Mutational analysis of an antibody Fv designed against an anti-anti-sigma factor

Target, an anti-anti-sigma factor from an Acidobacteriota bacterium: MIEKQIADGVITLTVKQDVVATAGVQLKSELMAIIVDDYDQYILDFDQVNSIDSSGVGVLIAAQNDLGRRGNKLKVTNVSAPIHKMFRIMRLDKHFDIEPK

Starting Fv, with heavy (HC) and light (LC) chains each numbered sequentially: VH: QVQLVQSGAEVKKPGASVKVSCKASGYTSTFILVHWVRQAPGQGLEWMGETNIVIDEVTYNEKFKGKATMTRDTSTSTAYMELSSLRSEDTAVYYCTILEFFGLSLQYWGQGTLVTVSS VL: DIVMTQTPLSLSVTPGQPASISCRSSQSLDDDDDDHGLEWYLQKPGQSPKLLIYKVSTLQSGVPDRFSGSGSGTGFTLKISRVEAEDVGVYYCFQRDYLPLTFGGGTKLEIK

Predicted starting complex, target first:
């Protein structure tokens, strides 16, 4: 469910489907396996994500907590307007970088 | 059907503490924020703070920092608010209310818990 | 803190007549056209608050269409086209755009 691209110390992870139900479990498994490796920047591209549930948000927070222990920060890009609004209501912009579409 | 059930009314003396509970029943997998709202007798509504139940963080209204402590038990779907060093001015009805994921408004409210502080 | 000022503090209305309640914020609320966090609640005697209107003008499911909301910036209005006996209670405006979240002081509606 993730396409991985590495360039110049930046890893970009393109999420290929909505992050709901069992897709959240798959995302957690793939994302946590990737972020054990060291990169200069970690980008999670949400251009193809139209929906996310609370468990999916939990996955993003778990990834950020792990990255934060090493002084790194997750960046979530191309976030749709509805998802961006929800992230702001939940105060998630304090925890990771969020770029709207 | 979603319901928020709060703990029963309490009568306390000044200096005591009280812990109010708010238990969600029914379908709860989409809840993201638990808010606490105070209403003193004959007075308006006042927002006390919120617990983000997805990231397990609390944001307090500065007015109630040090007075209120908000916690939760994820295994029982129960939010708590503890009031410390009670004074007569803390006499009020305390409500919990919940925002759902993708919710645009606070549509679920507990029945309220009257806390009375008297000597 | 954003102060939400409601007027009038109370009103007494003959059944079938219109009512209007004003709410003014001390600063402009969020300008996102679809996501203004301005809400209206009714608290009937002895009950918990009940949501009537969210996003300034969107009626909550089950709320009669005699209720309407409008406004922008710092000024917001709740209107009841024809007041009924069941409308008795205290009306609150509420903003969720900025921390701390704040209610208006309330407007008591009574039947004449």
């Amino acid at each position: 469910m993730i396409e991985k691209q590495i360039a110049d110390g930046v890893i970009t992870l393109t999420v290929k489907q909505d992050v709901v139900a069992t897709a959240g479990v798959q995302l957690k498994s793939e994302l946590m396996a990737i972020i054990v490796d060291d990169y200069d920047q970690y980008i999670l591209d949400f251009d193809q994500v139209n929906s996310i549930d609370s468990s999916g948000v939990g996955v993003l927070i778990a990834a950020q907590n792990d990255l934060g222990r090493r002084g790194n920060k997750l960046k979530v890009t191309n976030v749709s307007a509805p998802i961006h609004k929800m992230f702001r209501i939940m105060r998630l912009d304090k925890h990771f970088d969020i770029e709207p579409k | 059907q979603v319901q928020l059930v709060q703990s029963g009314a309490e009568v306390k003396k000044p200096g005591a503490s009280v812990k109010v509970s708010c238990k969600a029943s029914g379908y709860t997998s989409t809840f993201i924020l638990v808010h606490w709202v105070r209403q003193a007798p004959g007075q308006g509504l006042e927002w006390m703070g919120e617990t983000n139940i997805v990231i397990d963080e609390v944001t307090y209204n500065e007015k109630f920092k040090g007075k209120a402590t908000m916690t939760r038990d994820t295994s029982t779907s129960t939010a708590y608010m503890e009031l410390s060093s009670l004074r007569s001015e803390d006499t009020a009805v305390y409500y919990c209310t919940i925002l759902e994921f993708f919710g645009l408004s606070l549509q679920y409210w507990g029945q309220g818990t009257l806390v009375t502080v008297s000597s | 803190d954003i102060v939400m000022t409601q007027t009038p503090l109370s009103l007494s209305v003959t059944p079938g007549q219109p009512a209007s309640i004003s709410c003014r914020s001390s600063q402009s609320l969020d300008d996102d056209d679809d996501d203004h966090g301005l809400e209206w609640y009714l608290q009937k005697p002895g009950q918990s608050p009940k949501l009537l209107i969210y996003k300034v003008s969107t009626l909550q499911s089950g709320v009669p269409d005699r209720f309407s909301g409008s406004g922008s910036g710092t000024g917001f209005t709740l209107k009841i086209s024809r007041v009924e006996a069941e409308d008795v209670g205290v009306y609150y405006c509420f903003q969720r755009d900025y921390l701390p979240l704040t209610f208006g002081g309330g407007t008591k509606l009574e039947i004449k």

All structures and binding effects described here are predicted by computation, not measured.

1. If HC S29E/HC L33R/LC L101F is introduced, the Fv is predicted to bind much worse than the starting design, which remains the baseline. Originally, HC Ser29 makes a backbone hydrogen bond with target Ser54, while HC Leu33 and LC Leu101 graze target Ile89 and Arg91, respectively. The mutant cannot be placed reliably on the target. A charge beside hydrophobic target Ile89 may be costly, but the three mutations cannot be separated.

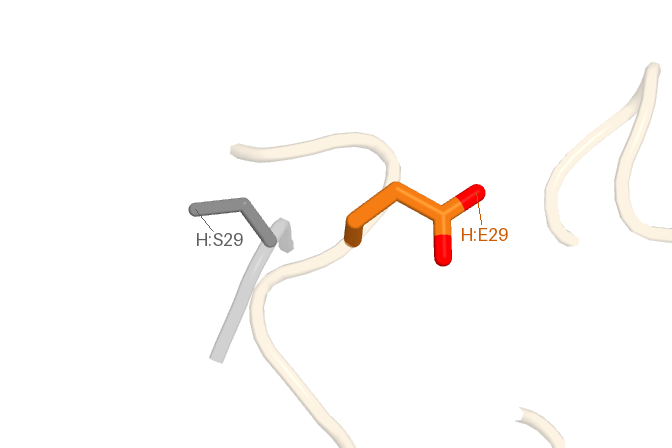
HC S29E superimposed on the baseline pose, with no target residue near enough to draw; in close-ups, old side chains are gray, new ones orange and target residues blue. Dashes in these pictures mark polar contacts in a single prediction; the text goes by what most predictions agree on, which may be fewer bonds.

2. Relative to the baseline, HC I32Y/LC D34G/LC D35P is predicted to bind worse. HC Ile32 rests against target Met86 and Met90, whereas Tyr32 finds no lasting partner. LC Asp35 lies against target Lys85 and makes a backbone hydrogen bond with it; Pro35, like the new LC Gly34, only brushes that lysine. The Fv also moves on the target. Loss of both a hydrophobic and a polar contact plausibly explains the decline.

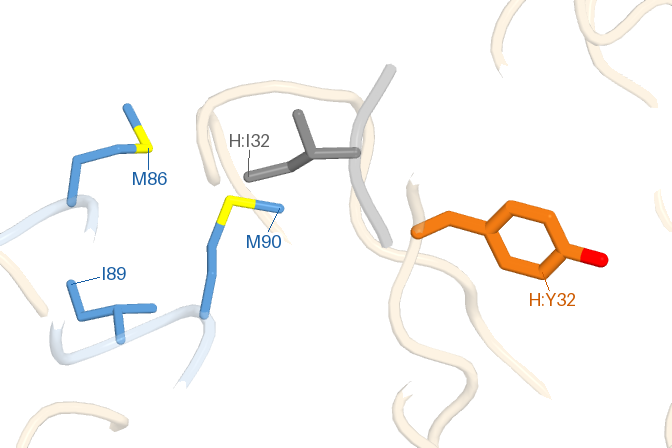
HC I32Y with target Met86, Ile89 and Met90.

3. The computed affinity of HC L99I/HC F101H/LC D35F comes out far behind the baseline. HC Leu99 is marginal, just reaching target Ile89, but HC Phe101 covers target Ile52, Asp53, Ser54, Val57, Met86 and Met90, and LC Asp35 holds target Lys85. No dependable complex emerges for the mutant. Histidine may be too polar for this largely hydrophobic patch, although the other mutations could contribute.

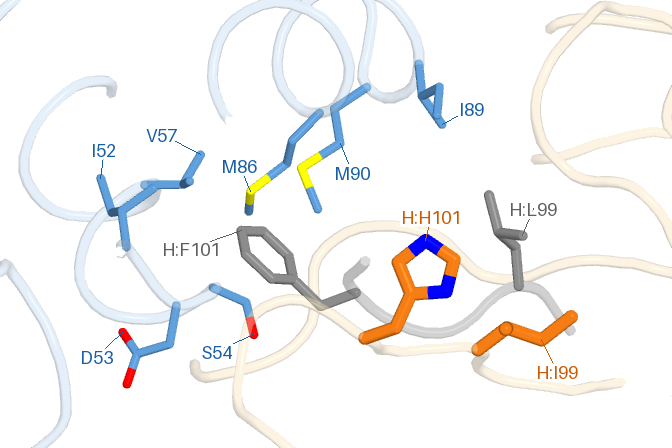
HC F101H/L99I with target Ile52, Asp53, Ser54, Val57, Met86, Ile89 and Met90.

4. The HC I55H/F102L mutant binds worse, according to the prediction. HC Ile55 contacts target Ile61 and Leu92; His55 instead lies against target His95 and hydrogen-bonds to it. HC Leu102 keeps neither of the contacts that Phe102 makes with target Ile52 and Met86. In the altered pose, the new polar bond apparently does not repay the lost hydrophobic packing.

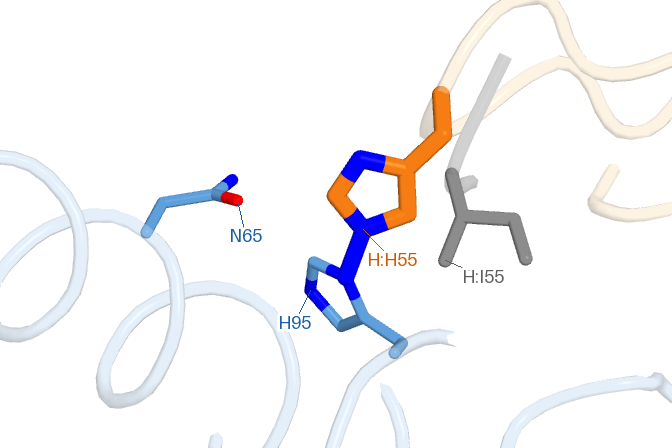
HC I55H with target Asn65 and His95, the baseline Fv superimposed on the new pose.

5. Predicted affinity after HC E57S/F101T is reduced. HC Ser57 lacks the hydrogen bond from Glu57 to target His95, and HC Thr101 leaves the patch covered by Phe101 without forming stable contacts. Both replacements are shorter and presumably fall short of their partners. The Fv repositions, also separating HC Ile32 from target Met86 and HC Val54 from target Val57.

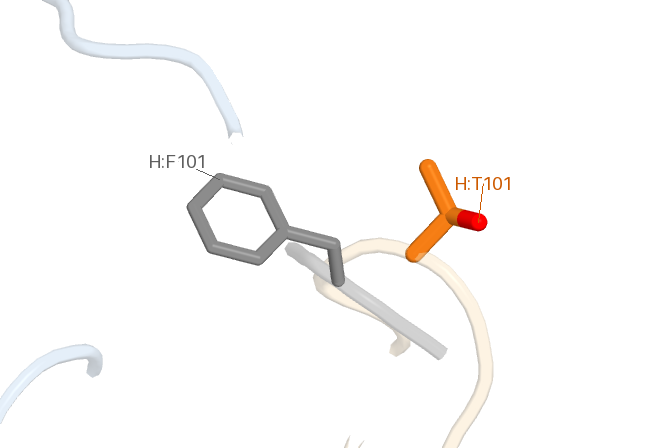
HC F101T, the baseline Fv superimposed on the new pose, with no target residue near enough to draw.

6. HC S29K/L33I/F101D yields a binder predicted to be about equivalent to the baseline, and is not adopted. HC Lys29 loses the hydrogen bond to target Ser54, and HC Asp101 only skims target Asp53 and Ser54. However, HC Ile33 now sits firmly against target Ile89 and Met90, and HC Phe102 gains target Asp53. These gains may offset the losses, though the contacts do not fully explain why removing the HC Phe101 ring is tolerated here.

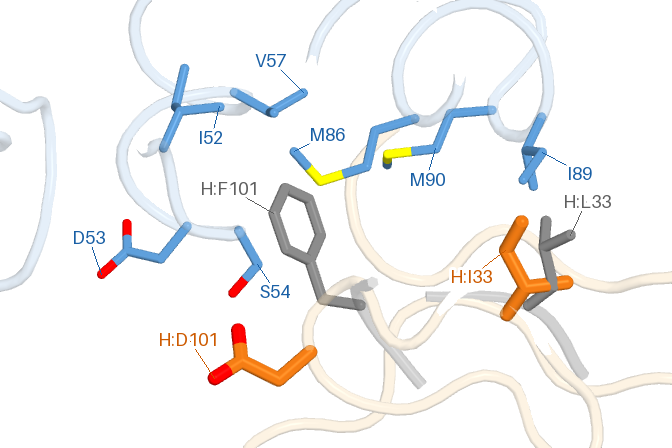
HC F101D/L33I with target Ile52, Asp53, Ser54, Val57, Met86, Ile89 and Met90.

7. If HC L33I/LC D33Y is introduced, the Fv is expected to bind better, and this mutant becomes the baseline. In CDR-L1, LC Asp33 has no stable partner, whereas Tyr33 lies along target Ala81, His84, Lys85 and Arg88 and hydrogen-bonds to His84. A tyrosine suits such a helical face, offering a ring for the long basic side chains and a hydroxyl for polar groups. HC Ile33, like the leucine, only grazes target Ile89. HC Leu104 and LC Arg96 gain target Ile89, while HC Phe101 loses target Val57 and Met90. The contacts point to the tyrosine, but it is not tested alone.

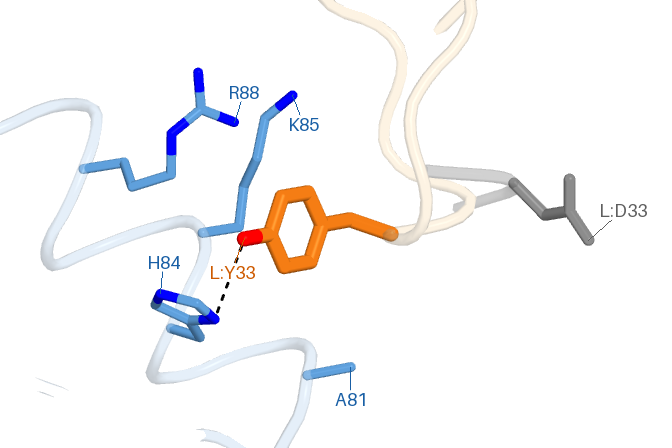
LC D33Y with target Ala81, His84, Lys85 and Arg88, the preceding baseline superimposed on the new pose.

8. Against the new baseline, HC S29Y/LC Y33R is predicted to bind much worse. LC Arg33 retains only a slight contact with target Ala81, giving up the packing and hydrogen bond of the tyrosine. HC Tyr29 loses the faint contact of Ser29 with target Ser54, and the Fv is displaced. Arginine is probably ill suited to a surface that already carries target Lys85 and Arg88.

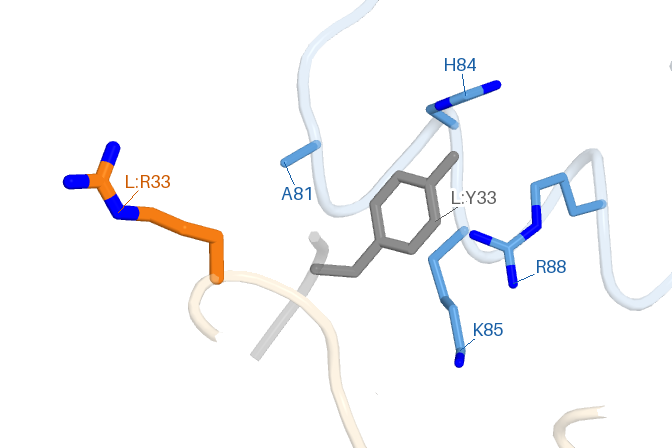
LC Y33R with target Ala81, His84, Lys85 and Arg88.

9. The modelled affinity of HC L104Y/LC R96I comes out behind the baseline. HC Leu104 and LC Arg96 both contact target Ile89; in the mutant, HC Tyr104 meets target Lys85 instead and LC Ile96 has no persistent contact. Removing the arginine's positive charge from beside target Lys85 might be expected to help, but any benefit seems outweighed by the packing lost at target Ile89.

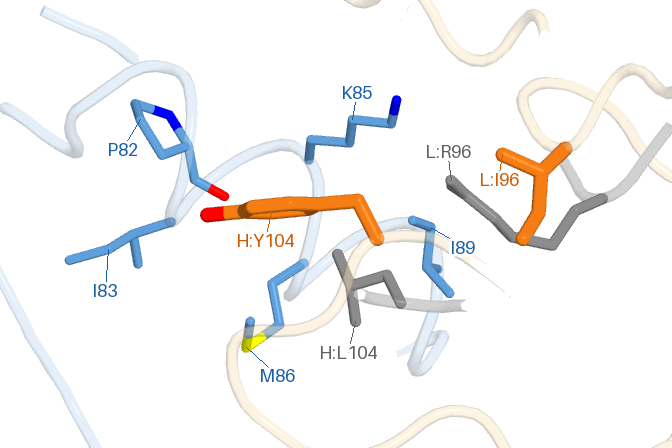
HC L104Y/LC R96I with target Pro82, Ile83, Lys85, Met86 and Ile89.

10. The HC I55K/LC D97E mutant binds much worse in the prediction. In the baseline, HC Ile55 contacts target Ile61 and Leu92, and LC Asp97 forms a salt bridge with target Lys85. No reliable binding mode is found for the mutant. A lysine among aliphatic side chains is a plausible liability, but the longer acid may also be responsible.

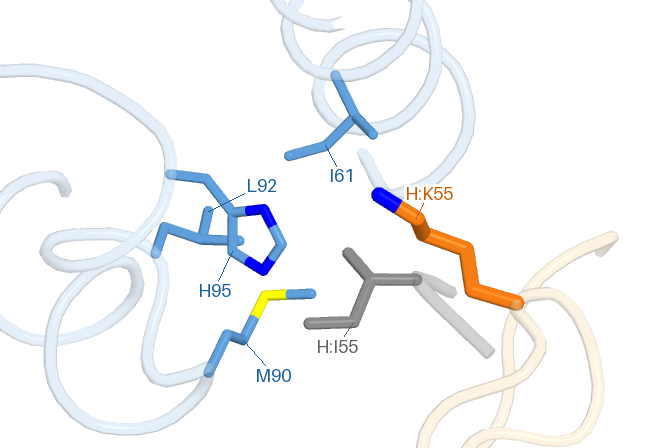
HC I55K superimposed on the baseline pose, with target Ile61, Met90, Leu92 and His95.

11. Computed affinity after HC L104Y/LC Y33W/LC Y98E is reduced. LC Trp33 keeps target Ala81 and His84 and reaches target Pro100, but lacks the tyrosine's hydrogen bond and its contacts with target Lys85 and Arg88. HC Tyr104 trades target Ile89 for a glancing contact with target Pro82, and LC Glu98 loses the light touch of Tyr98 on target Arg88. The pose changes, suggesting that the bulkier rings do not fit the existing arrangement.

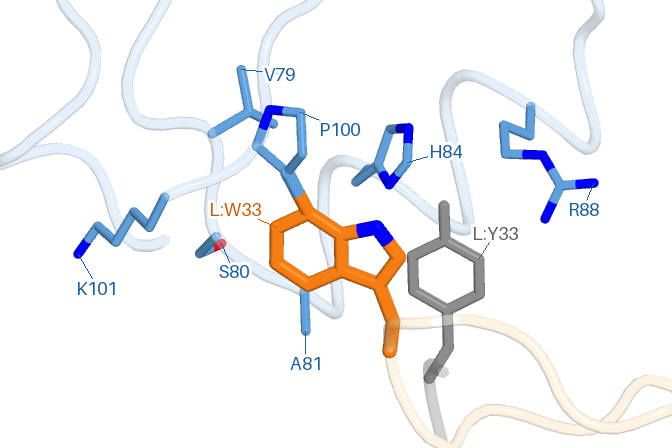
LC Y33W with target Val79, Ser80, Ala81, His84, Arg88, Pro100 and Lys101.

12. LC D97E alone yields a binder predicted to be looser than the baseline. This CDR-L3 residue keeps its salt bridge to target Lys85, yet HC Ile55, HC Leu104 and LC Tyr33 lose target Leu92, Ile89 and Arg88, respectively, while HC Phe101 regains target Val57. The extra methylene may preserve the charge pair at the expense of the surrounding fit.

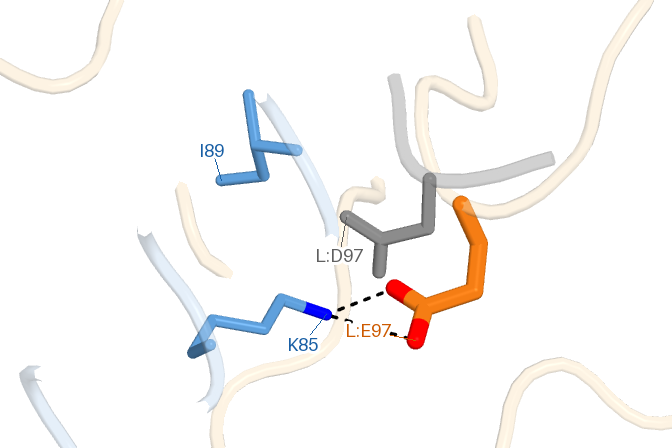
LC D97E with target Lys85 and Ile89.

13. If HC S29Y/HC V54Y/LC D32G is introduced, the Fv is predicted to bind better, and this mutant becomes the baseline. In CDR-H2, HC Val54 contacts target Val57 and Met90, whereas Tyr54 reaches target Ile61. HC Tyr29 grazes target Ser54 as the serine does, and LC position 32 stays out of contact. HC Ile33 gains target Met90 as HC Ile32 loses it, HC Phe101 regains target Val57, and HC Ile55 exchanges target Leu92 for His95, which loses its hydrogen bond to HC Glu57. These mixed changes do not single out one mutation.

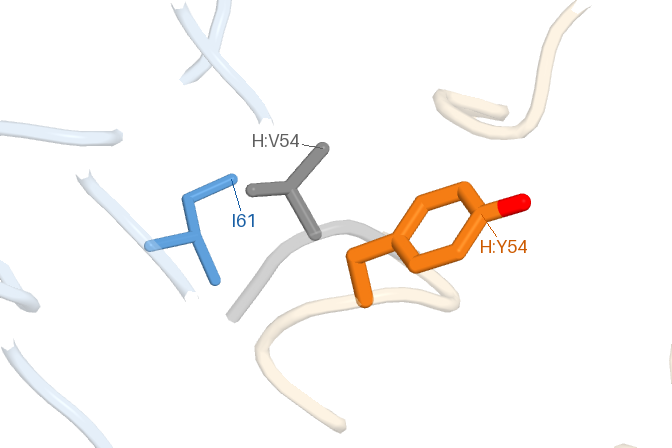
HC V54Y with target Ile61, the preceding baseline superimposed on the new pose.

14. Relative to that baseline, HC I33S is predicted to bind better and is carried forward. HC Ser33 gives up the isoleucine's contact with target Met90 and makes no stable contact itself. However, HC Ile32 recovers target Met90, and HC Tyr54 adds target Val57 and a hydrogen bond to the backbone of target Ser54. HC Phe102 and Leu104 lose target Asp53 and Met90, respectively. The benefit appears indirect, with the smaller side chain perhaps letting its neighbors seat more closely.

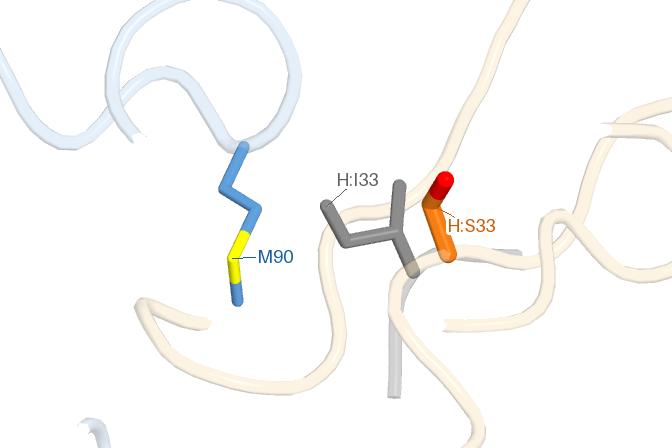
HC I33S with target Met90.

15. The predicted affinity of HC Y54F/LC R96I comes out behind the baseline. HC Phe54 keeps the contacts with target Val57, Ile61 and Met90 and touches target Ser54, but no longer hydrogen-bonds to its backbone. LC Ile96 retains target Ile89 and removes the like charge near target Lys85, while LC Asp35 loses its packing against that lysine. The missing tyrosine hydroxyl is a plausible cause, but R96I, also present in mutant 9, cannot be excluded.

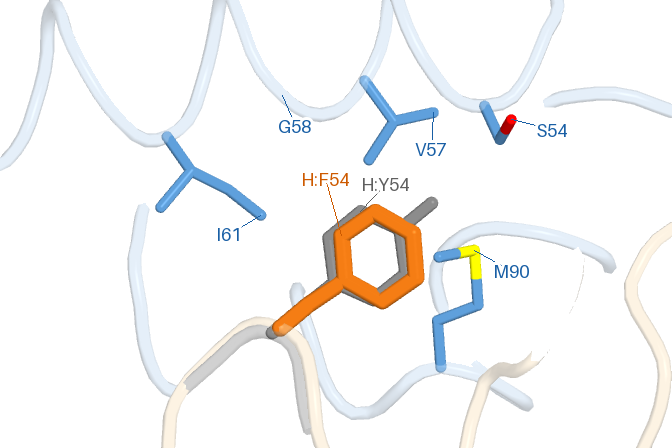
HC Y54F with target Ser54, Val57, Gly58, Ile61 and Met90.

16. The LC D97E mutant of the current baseline binds much worse, according to the prediction. As in mutant 12, the salt bridge to target Lys85 survives and LC Tyr33 loses target Arg88; LC Arg96 also no longer lies near target Lys85. The recurrence suggests that side-chain length matters as well as charge, although these modest contact changes do not account for the size of the effect.

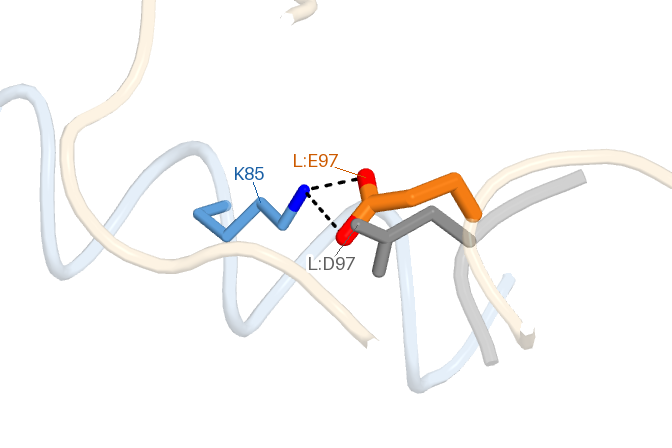
LC D97E with target Lys85.

17. Modelled affinity after LC D97Y is greatly reduced. LC Tyr97 lies against target Lys85 but cannot form the salt bridge. LC Tyr33 also loses its packing and hydrogen bond with target His84, and HC Tyr54 its hydrogen bond to target Ser54. Together with the glutamate mutants, this suggests that the position needs a compact acidic residue.

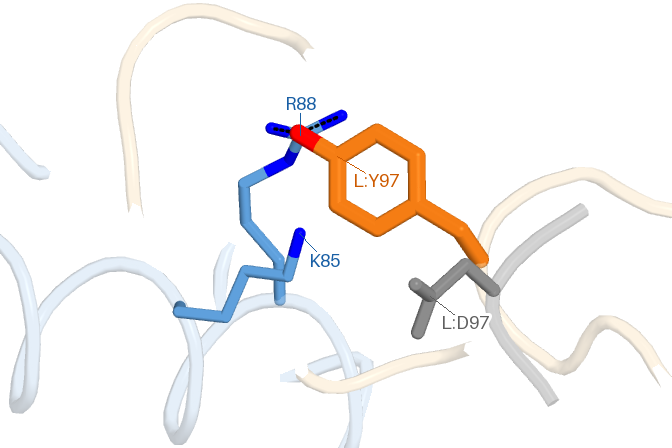
LC D97Y with target Lys85 and Arg88.

18. HC F101L yields a binder predicted to be looser than the baseline. In CDR-H3, HC Phe101 spans target Asp53, Ser54, Val57, Met86 and Met90, whereas Leu101 keeps only Ser54 and Met86. The hydrogen bond from HC Tyr54 to target Ser54 also disappears. In this background the broad ring seems to cover the patch better than a leucine can, although mutant 6 shows that its loss can be tolerated in another setting.

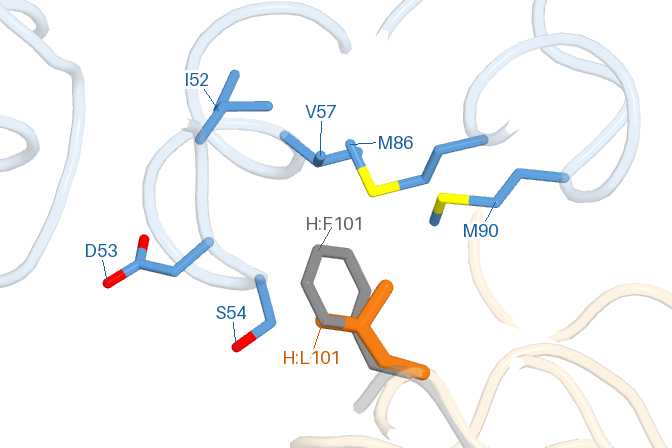
HC F101L with target Ile52, Asp53, Ser54, Val57, Met86 and Met90.

The best design overall is mutant 14, which differs from the start by HC S29Y/L33S/V54Y and LC D32G/D33Y. It is predicted to bind much better than the starting Fv, through a confidently modelled interface.

Final sequence: VH: QVQLVQSGAEVKKPGASVKVSCKASGYTYTFISVHWVRQAPGQGLEWMGETNIYIDEVTYNEKFKGKATMTRDTSTSTAYMELSSLRSEDTAVYYCTILEFFGLSLQYWGQGTLVTVSS VL: DIVMTQTPLSLSVTPGQPASISCRSSQSLDDGYDDHGLEWYLQKPGQSPKLLIYKVSTLQSGVPDRFSGSGSGTGFTLKISRVEAEDVGVYYCFQRDYLPLTFGGGTKLEIK

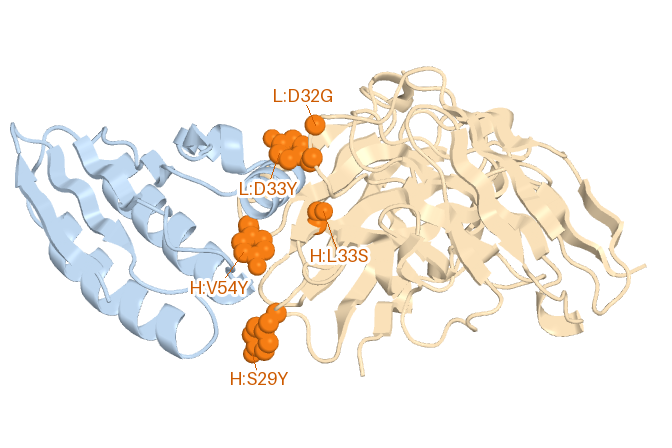
The final complex, with the target pale blue, the Fv pale orange and side chains that differ from the start shown as orange spheres.

The predictions favor a binder that covers two neighboring target surfaces. The hydrophobic patch of target Val57, Ile61, Met86, Ile89 and Met90 is served by aromatic HC Tyr54 and Phe101, supported by aliphatic HC Ile32 and Leu104. HC Tyr54 also hydrogen-bonds to the backbone of target Ser54, and a small serine is preferred to isoleucine at HC position 33. The basic face of target His84, Lys85 and Arg88 favors tyrosine at LC position 33 and aspartate at LC position 97, with LC Asp31 and Asp35 also engaging target Lys85. The salt bridge from HC Glu50 to target Arg91 and the hydrogen bond from HC Asn52 to the backbone of target Met90 appear in both the starting and final designs, but are not tested by mutation.

The predictions most clearly disfavor glutamate or tyrosine at LC position 97 and leucine at HC position 101, each tested alone. Evidence from combined mutations also argues against arginine or tryptophan at LC position 33, histidine or lysine at HC position 55, tyrosine at HC position 104, and isoleucine in place of LC Arg96.